# Side-chain edits in a minibinder against bacterial dihydrofolate reductase

The target is a bacterial dihydrofolate reductase, the enzyme that reduces dihydrofolate to tetrahydrofolate. The site considered here combines hydrophobic side chains on helices with neighbouring loops that carry polar and charged groups.

Target sequence: MTSKDSRPRLTLIAAMDENRLIGADGDMPWHIPGDLPRFKRLTTGKPILMGRKTFESIGRALPNRHNIVLSRSSALDARDDITRVASVEAALAAAGDAPELMVIGGAEVYRLVLAAADCLDITHIQAEYAGDTWFPPVDWSAWRIEAEQYIAADGQTPAHRFVTWVRAAV

Starting minibinder, 75 residues: MKKEEYREFLKELSEKIDKAMAKGLSYEEREEIFEDLRKEKEKYYKEKGANGFWFRLGVEDRLDEFEDFIEKKKQ

Modelled complex:
Amino acid sequence: MTSKDSRPRLTLIAAMDENRLIGADGDMPWHIPGDLPRFKRLTTGKPILMGRKTFESIGRALPNRHNIVLSRSSALDARDDITRVASVEAALAAAGDAPELMVIGGAEVYRLVLAAADCLDITHIQAEYAGDTWFPPVDWSAWRIEAEQYIAADGQTPAHRFVTWVRAAV
Amino acid sequence: MKKEEYREFLKELSEKIDKAMAKGLSYEEREEIFEDLRKEKEKYYKEKGANGFWFRLGVEDRLDEFEDFIEKKKQ
Repeated sequence: MTSKDSRPRLTLIAAMDENRLIGADGDMPWHIPGDLPRFKRLTTGKPILMGRKTFESIGRALPNRHNIVLSRSSALDARDDITRVASVEAALAAAGDAPELMVIGGAEVYRLVLAAADCLDITHIQAEYAGDTWFPPVDWSAWRIEAEQYIAADGQTPAHRFVTWVRAAV
Repeated sequence: MKKEEYREFLKELSEKIDKAMAKGLSYEEREEIFEDLRKEKEKYYKEKGANGFWFRLGVEDRLDEFEDFIEKKKQ
């Protein structure tokens, strides 16, 4: 049972390789056919939280979503298509009455929010890639799988799992 | 990764879509253009790599928008 009076459910959405790599050169080094439809389904109509570098890599506000960008710089305040915040607490407040806030990256923002996260929607890719950005280490003993879907390797697409992790009950 | 090359492809795709939406084309003409652009996307992914998630999201968003437009014009 969740309390809607306390704050939005905080969900991190990410795809990672076997070494927790999440990025290379401001984007992701893989092509997983199902990860983009899954991302759109899970984030559309919801507030999304991202760091400045992720926003710059996307290059625009994502349509049909309330875009919240975590940045200490007020330079982004000039834009009318995003909400700039200076802290995770301010991001949660900016999400308002929304039942869920989706954190879409990058690594610094994931590190800042992981301890408070209620849910991790992860694509676990059974491969290793070269890159420069990693998801923070996770103590998986504090999490349980609520749902998972395994996809076998197919052509150049490695085997992967779409997994919803939730905190284990206290 | 060549971010500028990706941005140019997305810009060109967007311009083709904008023109197709603005012209007084039949449903069938727009459907043909949509399928041609979808194939162009697949060819680009195969030849240049499609490992950029944010790039792919941008391409897919524009194609989805065009498809939705075509559906709304359907009789």

At the outset, the binder engages mainly through its third helix. Its F53 rests against target M28, D35, L36 and F39, its W54 against target D27, F39, T54, S57, I58 and I104, and its L57 against target L36, F39, K40 and L62. The binder backbone at positions 53 to 55 hydrogen-bonds to target D27, and binder D64 forms a salt bridge with target K40.

All structures and outcomes here are computed, and none has been tested by experiment. Each mutant is built on, and compared with, the best design so far, called the incumbent.

## M1K/F53Y

In the prediction, M1K/F53Y appears detrimental to binding. Binder M1 only grazes target D25 in the incumbent, whereas F53 lies among target M28, L36 and F39. A tyrosine hydroxyl may be hard to accommodate in these nonpolar surroundings, but the mutant cannot be placed reliably on the target, and the two edits are not separated.

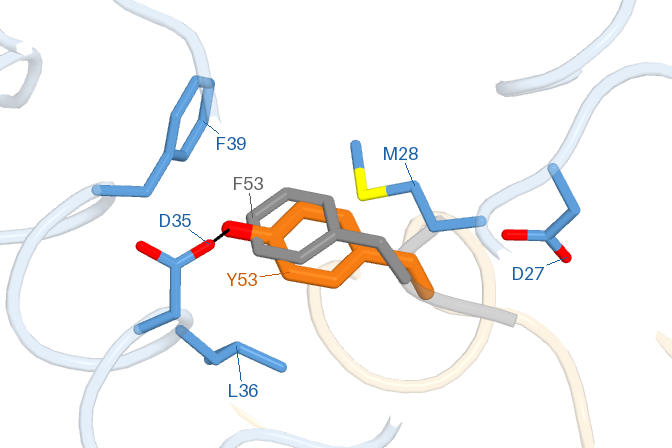
F53Y near target D27, M28, D35, L36 and F39, with the old side chain in gray, the new one in orange and target residues in blue. The close-ups each come from a single predicted structure, whose polar contacts are dashed; a bond that most other predictions lack is treated as absent in the text.

## N51E/R56L

Our model estimates that N51E/R56L leaves binding essentially unchanged. Binder loop residue N51 touches target P29 and W30 and hydrogen-bonds to the P29 backbone, while glutamate finds no lasting partner. In helix 3, R56L trades a hydrogen bond to target H31 for packing against target L36, and the backbone of binder A50 now bonds to H31. These gains may offset the losses, and neither edit is kept.

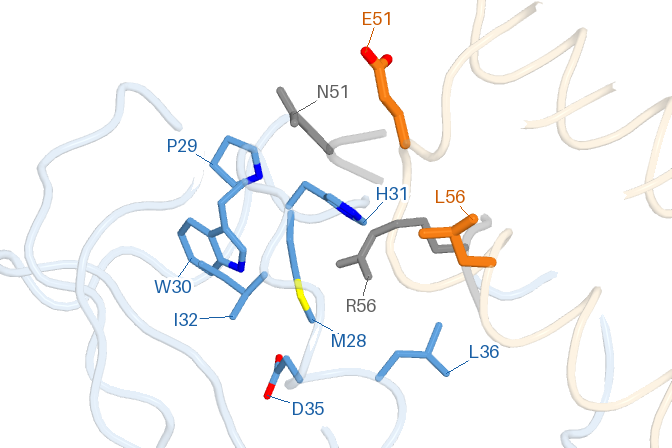
R56L and N51E beside target P29, W30, H31 and L36.

## R7K/N51I

With R7K/N51I, the modelled complex holds together much as before. R7, in the binder's first helix, only brushes target E56, and neither new side chain makes a persistent contact. The contacts of binder N51 with target P29 and W30 again vanish at little cost, which suggests that they are dispensable. The incumbent stands.

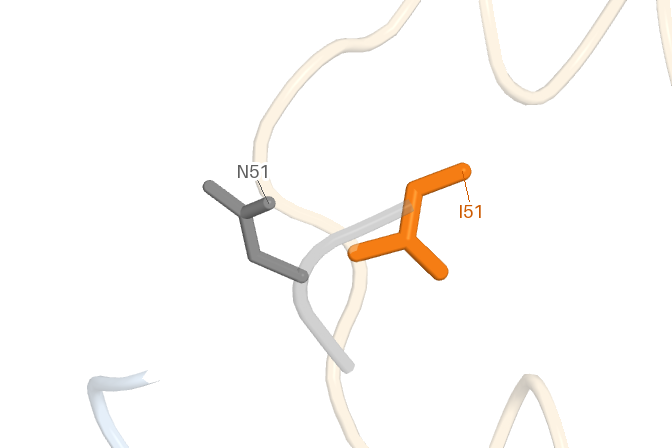
N51I, with the old binder laid onto the new pose and no target residue near enough to be drawn.

## F53I/W54Q

The computed verdict on F53I/W54Q is that binding worsens. Both aromatic rings that meet target F39 are removed, one for a smaller branched side chain and the other for a polar amide. Lost hydrophobic packing is a plausible cause, although the mutant has no dependable bound structure and neither edit can be blamed alone.

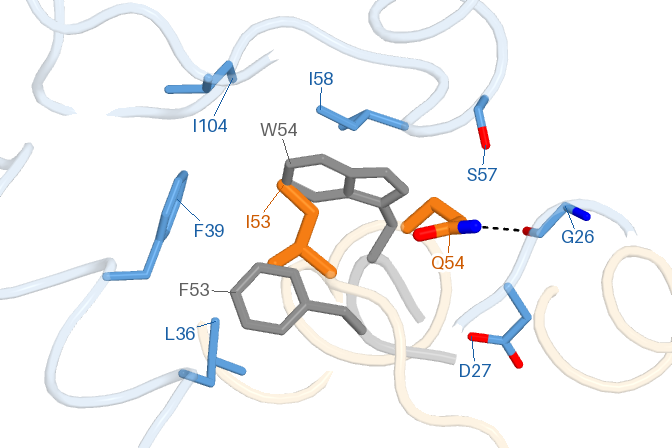
W54Q and F53I with target D27, L36, F39, S57, I58 and I104.

## W54H/L57Q

Carrying W54H/L57Q, the binder is predicted to bind worse than the incumbent. Histidine offers less surface than tryptophan to target I58 and I104, and glutamine puts a polar group where leucine meets target L36, F39 and L62. The pair probably suits this nonpolar surface poorly, but its placement is too uncertain to show new contacts.

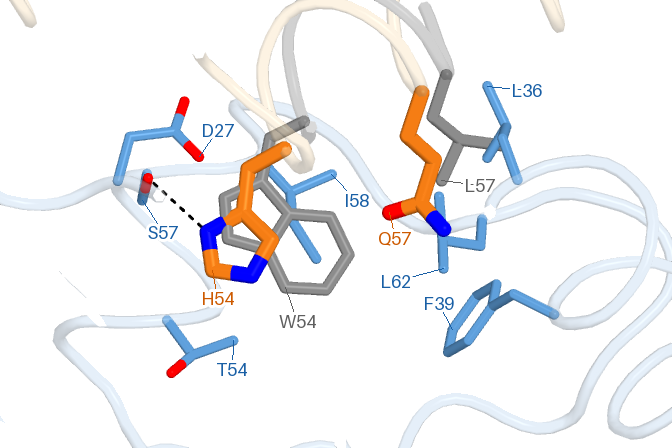
W54H and L57Q with target L36, F39, T54, S57, I58 and L62.

## N51H/G58A

N51H/G58A leaves the binder's predicted hold on the target about as it was. Histidine, like glutamate and isoleucine, gives up the loop contacts of binder N51. In helix 3, the methyl group of A58 turns a glancing approach to target R60 into a packing contact, without net benefit. Neither edit is carried forward.

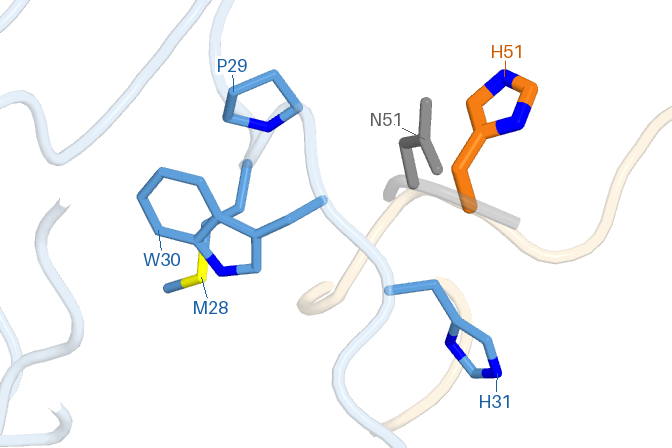
N51H beside target M28, P29, W30 and H31.

## F53L/W54M

F53L/W54M appears harmful to binding in the model. Both replacements remain hydrophobic, yet no trustworthy bound arrangement emerges. Nonpolar character alone thus seems insufficient, and the size or flat shape of at least one ring may matter on the surface spanning target M28, F39 and I58.

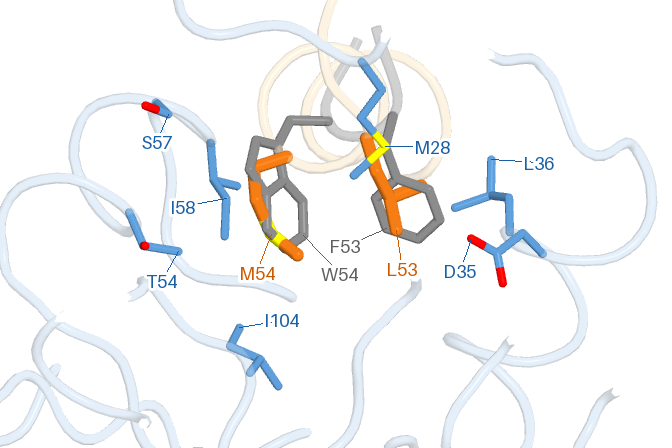
W54M and F53L with target M28, D35, L36, T54, I58 and I104.

## R7A/R56M

By our model's estimate, R7A/R56M makes little difference to binding. A7 has no stable contact with the target. Methionine at binder position 56 behaves like leucine, leaving target H31 for target L36, while binder L57 loses its own contact with L36. Neither arginine seems essential, and the incumbent is retained.

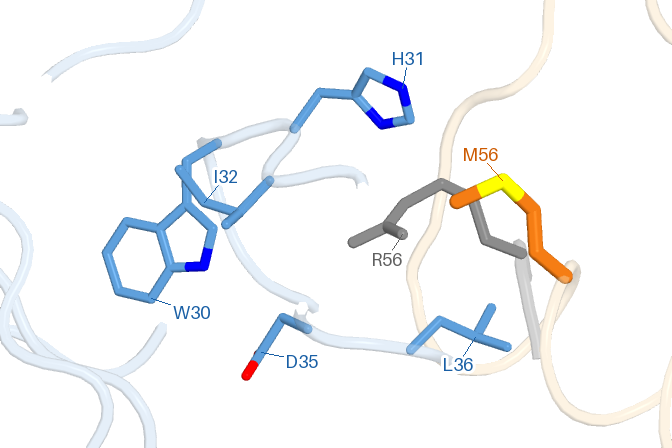
R56M near target W30, H31, I32, D35 and L36.

## W54I/R56V

Owing to W54I/R56V, the predicted complex weakens. The edits remove the broad indole surface facing target I58 and I104 and the side chain bonded to target H31. They also put two β-branched residues, which tend to be less favourable in helices, into helix 3. Either effect could contribute, and there is no reliable structure to distinguish them.

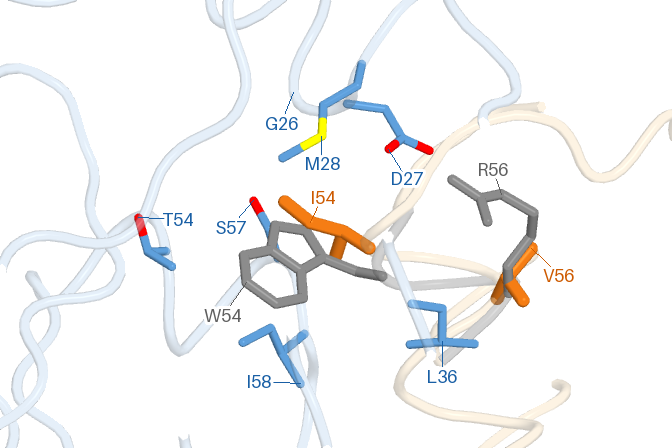
W54I and R56V with target D27, M28, L36, T54, S57 and I58.

## A50G/E60A

For A50G/E60A, the computed verdict is that binding holds steady. Binder loop position 50 has no regular target contact before or after. In helix 3, E60 lies against target L36, whereas A60 makes a backbone hydrogen bond to target K40, and binder W54 stops packing against target D27. The exchange seems roughly even and is not adopted.

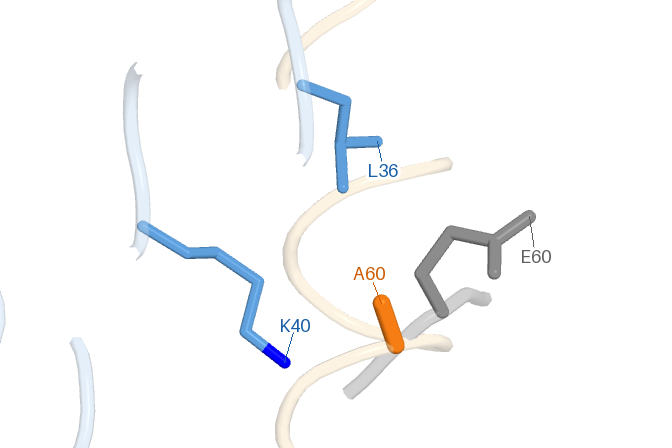
E60A beside target L36 and K40.

## G52S/R62A

Carrying G52S/R62A, the binder is expected to bind better than the incumbent. Loop residue G52 only skims target D27 and M28, whereas serine hydrogen-bonds to D27. In helix 3, R62 has no settled partner, and its replacement by alanine allows a light touch on target R60. The new bond, the removal of a positive charge near that arginine, or both may explain the gain. This mutant becomes the incumbent.

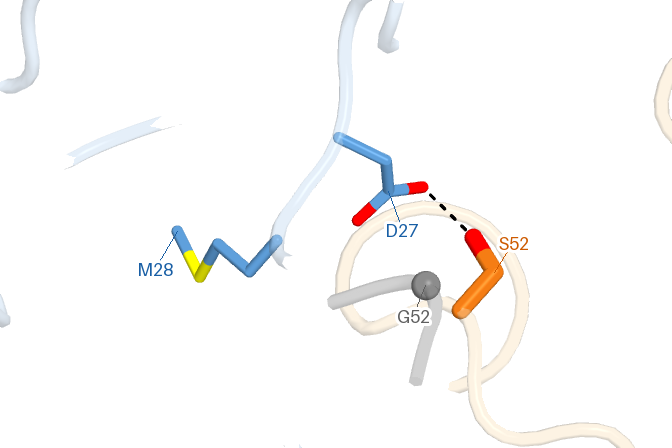
G52S beside target D27 and M28.

## F53M/R56F

F53M/R56F leaves the modelled hold on the target far looser than the incumbent's. Before the edits, binder F53 contacts target M28, L36 and F39, and binder R56 lies against target H31 and L36. Afterwards the binder has no credible placement. The earlier tolerance of leucine and methionine at position 56 points towards loss of the F53 ring, although a bulky F56 may carry its own cost.

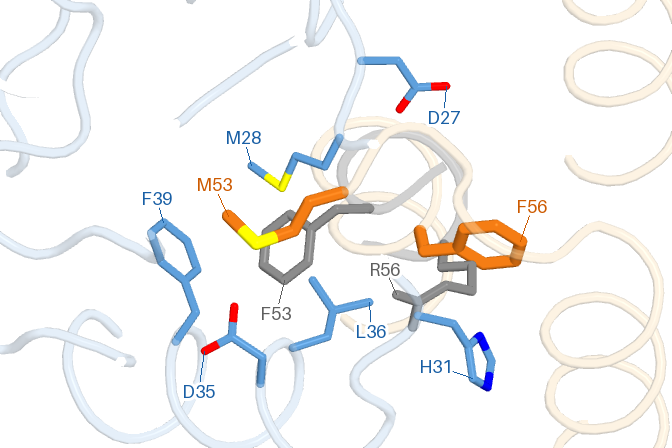
F53M and R56F with target M28, H31, D35, L36 and F39.

## S14E/D61G

S14E/D61G appears strongly beneficial to predicted binding. In helix 1, S14 makes no sustained contact, but E14 forms a salt bridge with target R60. In helix 3, D61G gives up packing against target P63 and a salt bridge with target R65, leaving only faint contact with target R60 and P63.

The surrounding packing also shifts. Binder L10 now meets target G59, binder W54 gains target I104 and loses F39, and binder L57 gains target I58 and loses L36 and K40. The new charge pair may draw helix 1 inward while glycine lets helix 3 settle differently, but their contributions are not isolated. Both edits pass into the new incumbent.

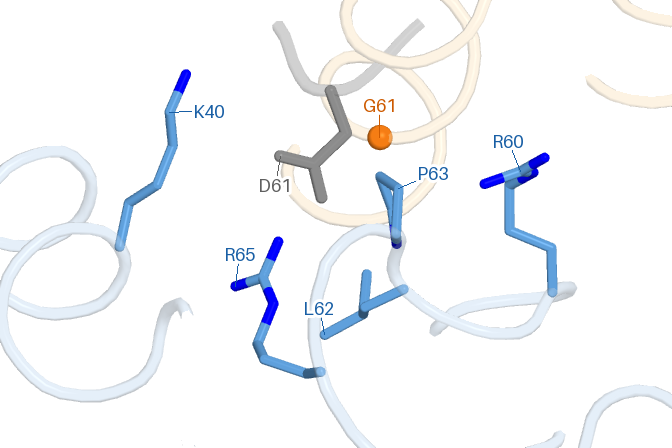
D61G near target K40, R60, L62, P63 and R65.

## W54N/D68N

Our model estimates that W54N/D68N does not appreciably change binding. Binder N54 loses the tryptophan's contacts with target M28, T54 and I104, but stays against target S57 and I58 and hydrogen-bonds to S57. Binder N68, in helix 3, preserves the hydrogen bond to target N64, and the backbone of binder G61 gains one to target R60. Polar bonds may compensate for lost packing, so the indole seems replaceable in this background. The incumbent is unchanged.

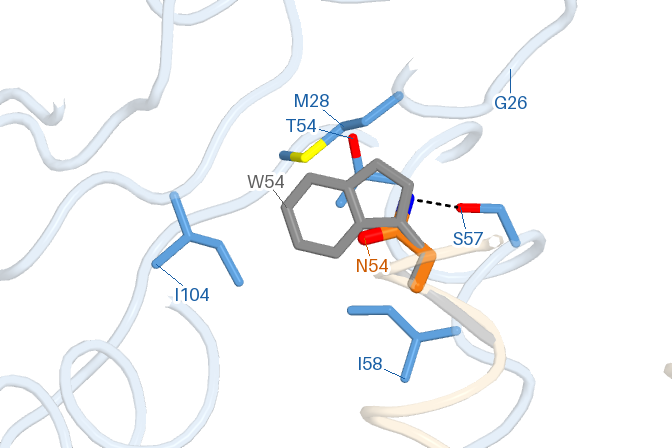
W54N with target G26, M28, T54, S57, I58 and I104.

## M1N/A62R

Owing to M1N/A62R, the computed complex weakens greatly. Binder N1 loses only a marginal contact with target D25. The restored binder R62 lies against target R60, as alanine does, but brings two positive charges close together. Repulsion is the likelier cause, consistent with the earlier gain from G52S/R62A, although position 62 is never edited alone.

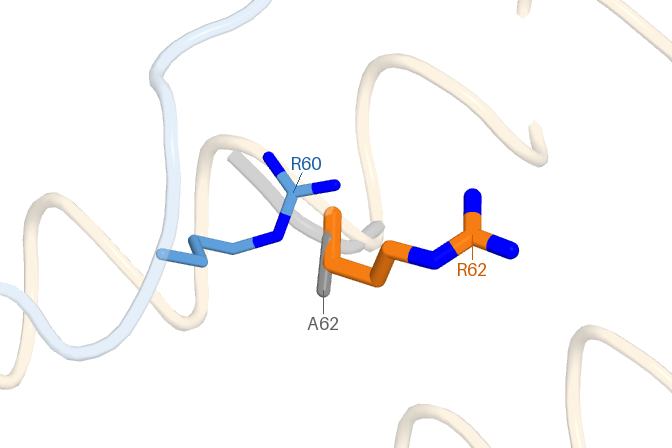
A62R beside target R60.

## Y6R/W54N

The predicted verdict on Y6R/W54N is that binding stays about level. In helix 1, R6 replaces the tyrosine's slight contact with target D27 by a salt bridge. Binder N54 again hydrogen-bonds to target S57 and rests against S57 and I58. The added salt bridge brings no evident net advantage in this pairing, and the edits are not kept.

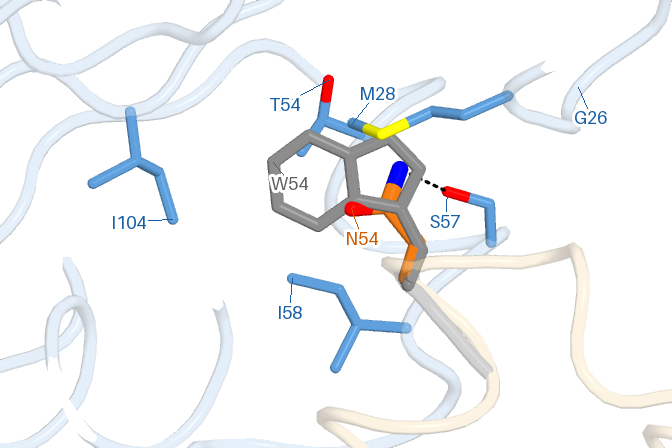
W54N among target M28, T54, S57, I58 and I104.

## S14E/G52S/D61G/R62A and the requirements of the site

The best design overall carries S14E/G52S/D61G/R62A. It is predicted to bind far better than the starting design, and its interface is modelled with confidence.

Final sequence: MKKEEYREFLKELEEKIDKAMAKGLSYEEREEIFEDLRKEKEKYYKEKGANSFWFRLGVEGALDEFEDFIEKKKQ

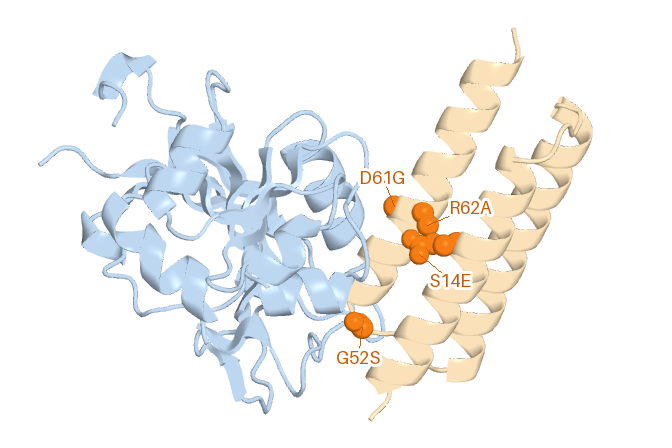
The whole final complex, with the target in pale blue, the binder in pale orange and the side chains that differ from the start as orange spheres.

The predictions favour a hydrophobic centre on binder helix 3, with phenylalanine at position 53 against target M28, L36 and F39, and leucine at 57 against target F39, I58 and L62. Every mutant that replaces either fares worse, though always with a second edit, and position 57 is tested only once. Binder position 54 accepts tryptophan for broad packing or, in the final background, asparagine for a hydrogen bond to target S57.

Around this centre, the predictions favour complementing target R60 with a glutamate at binder position 14 and a small, neutral residue at 62, accompanied by glycine at 61. Binder E65 also forms a salt bridge with that arginine, and binder L10 lies against it and target G59. Polar contacts complete the rim, joining binder S52 to target D27, binder D64 to target K40, and aspartate or asparagine at binder position 68 to target N64. Binder positions 7 and 51 tolerate varied side chains, and 56 accepts leucine or methionine. The changes to avoid, according to the predictions, are replacing binder F53, making positions 54 and 57 polar together, and placing a positive charge at position 62 beside target R60.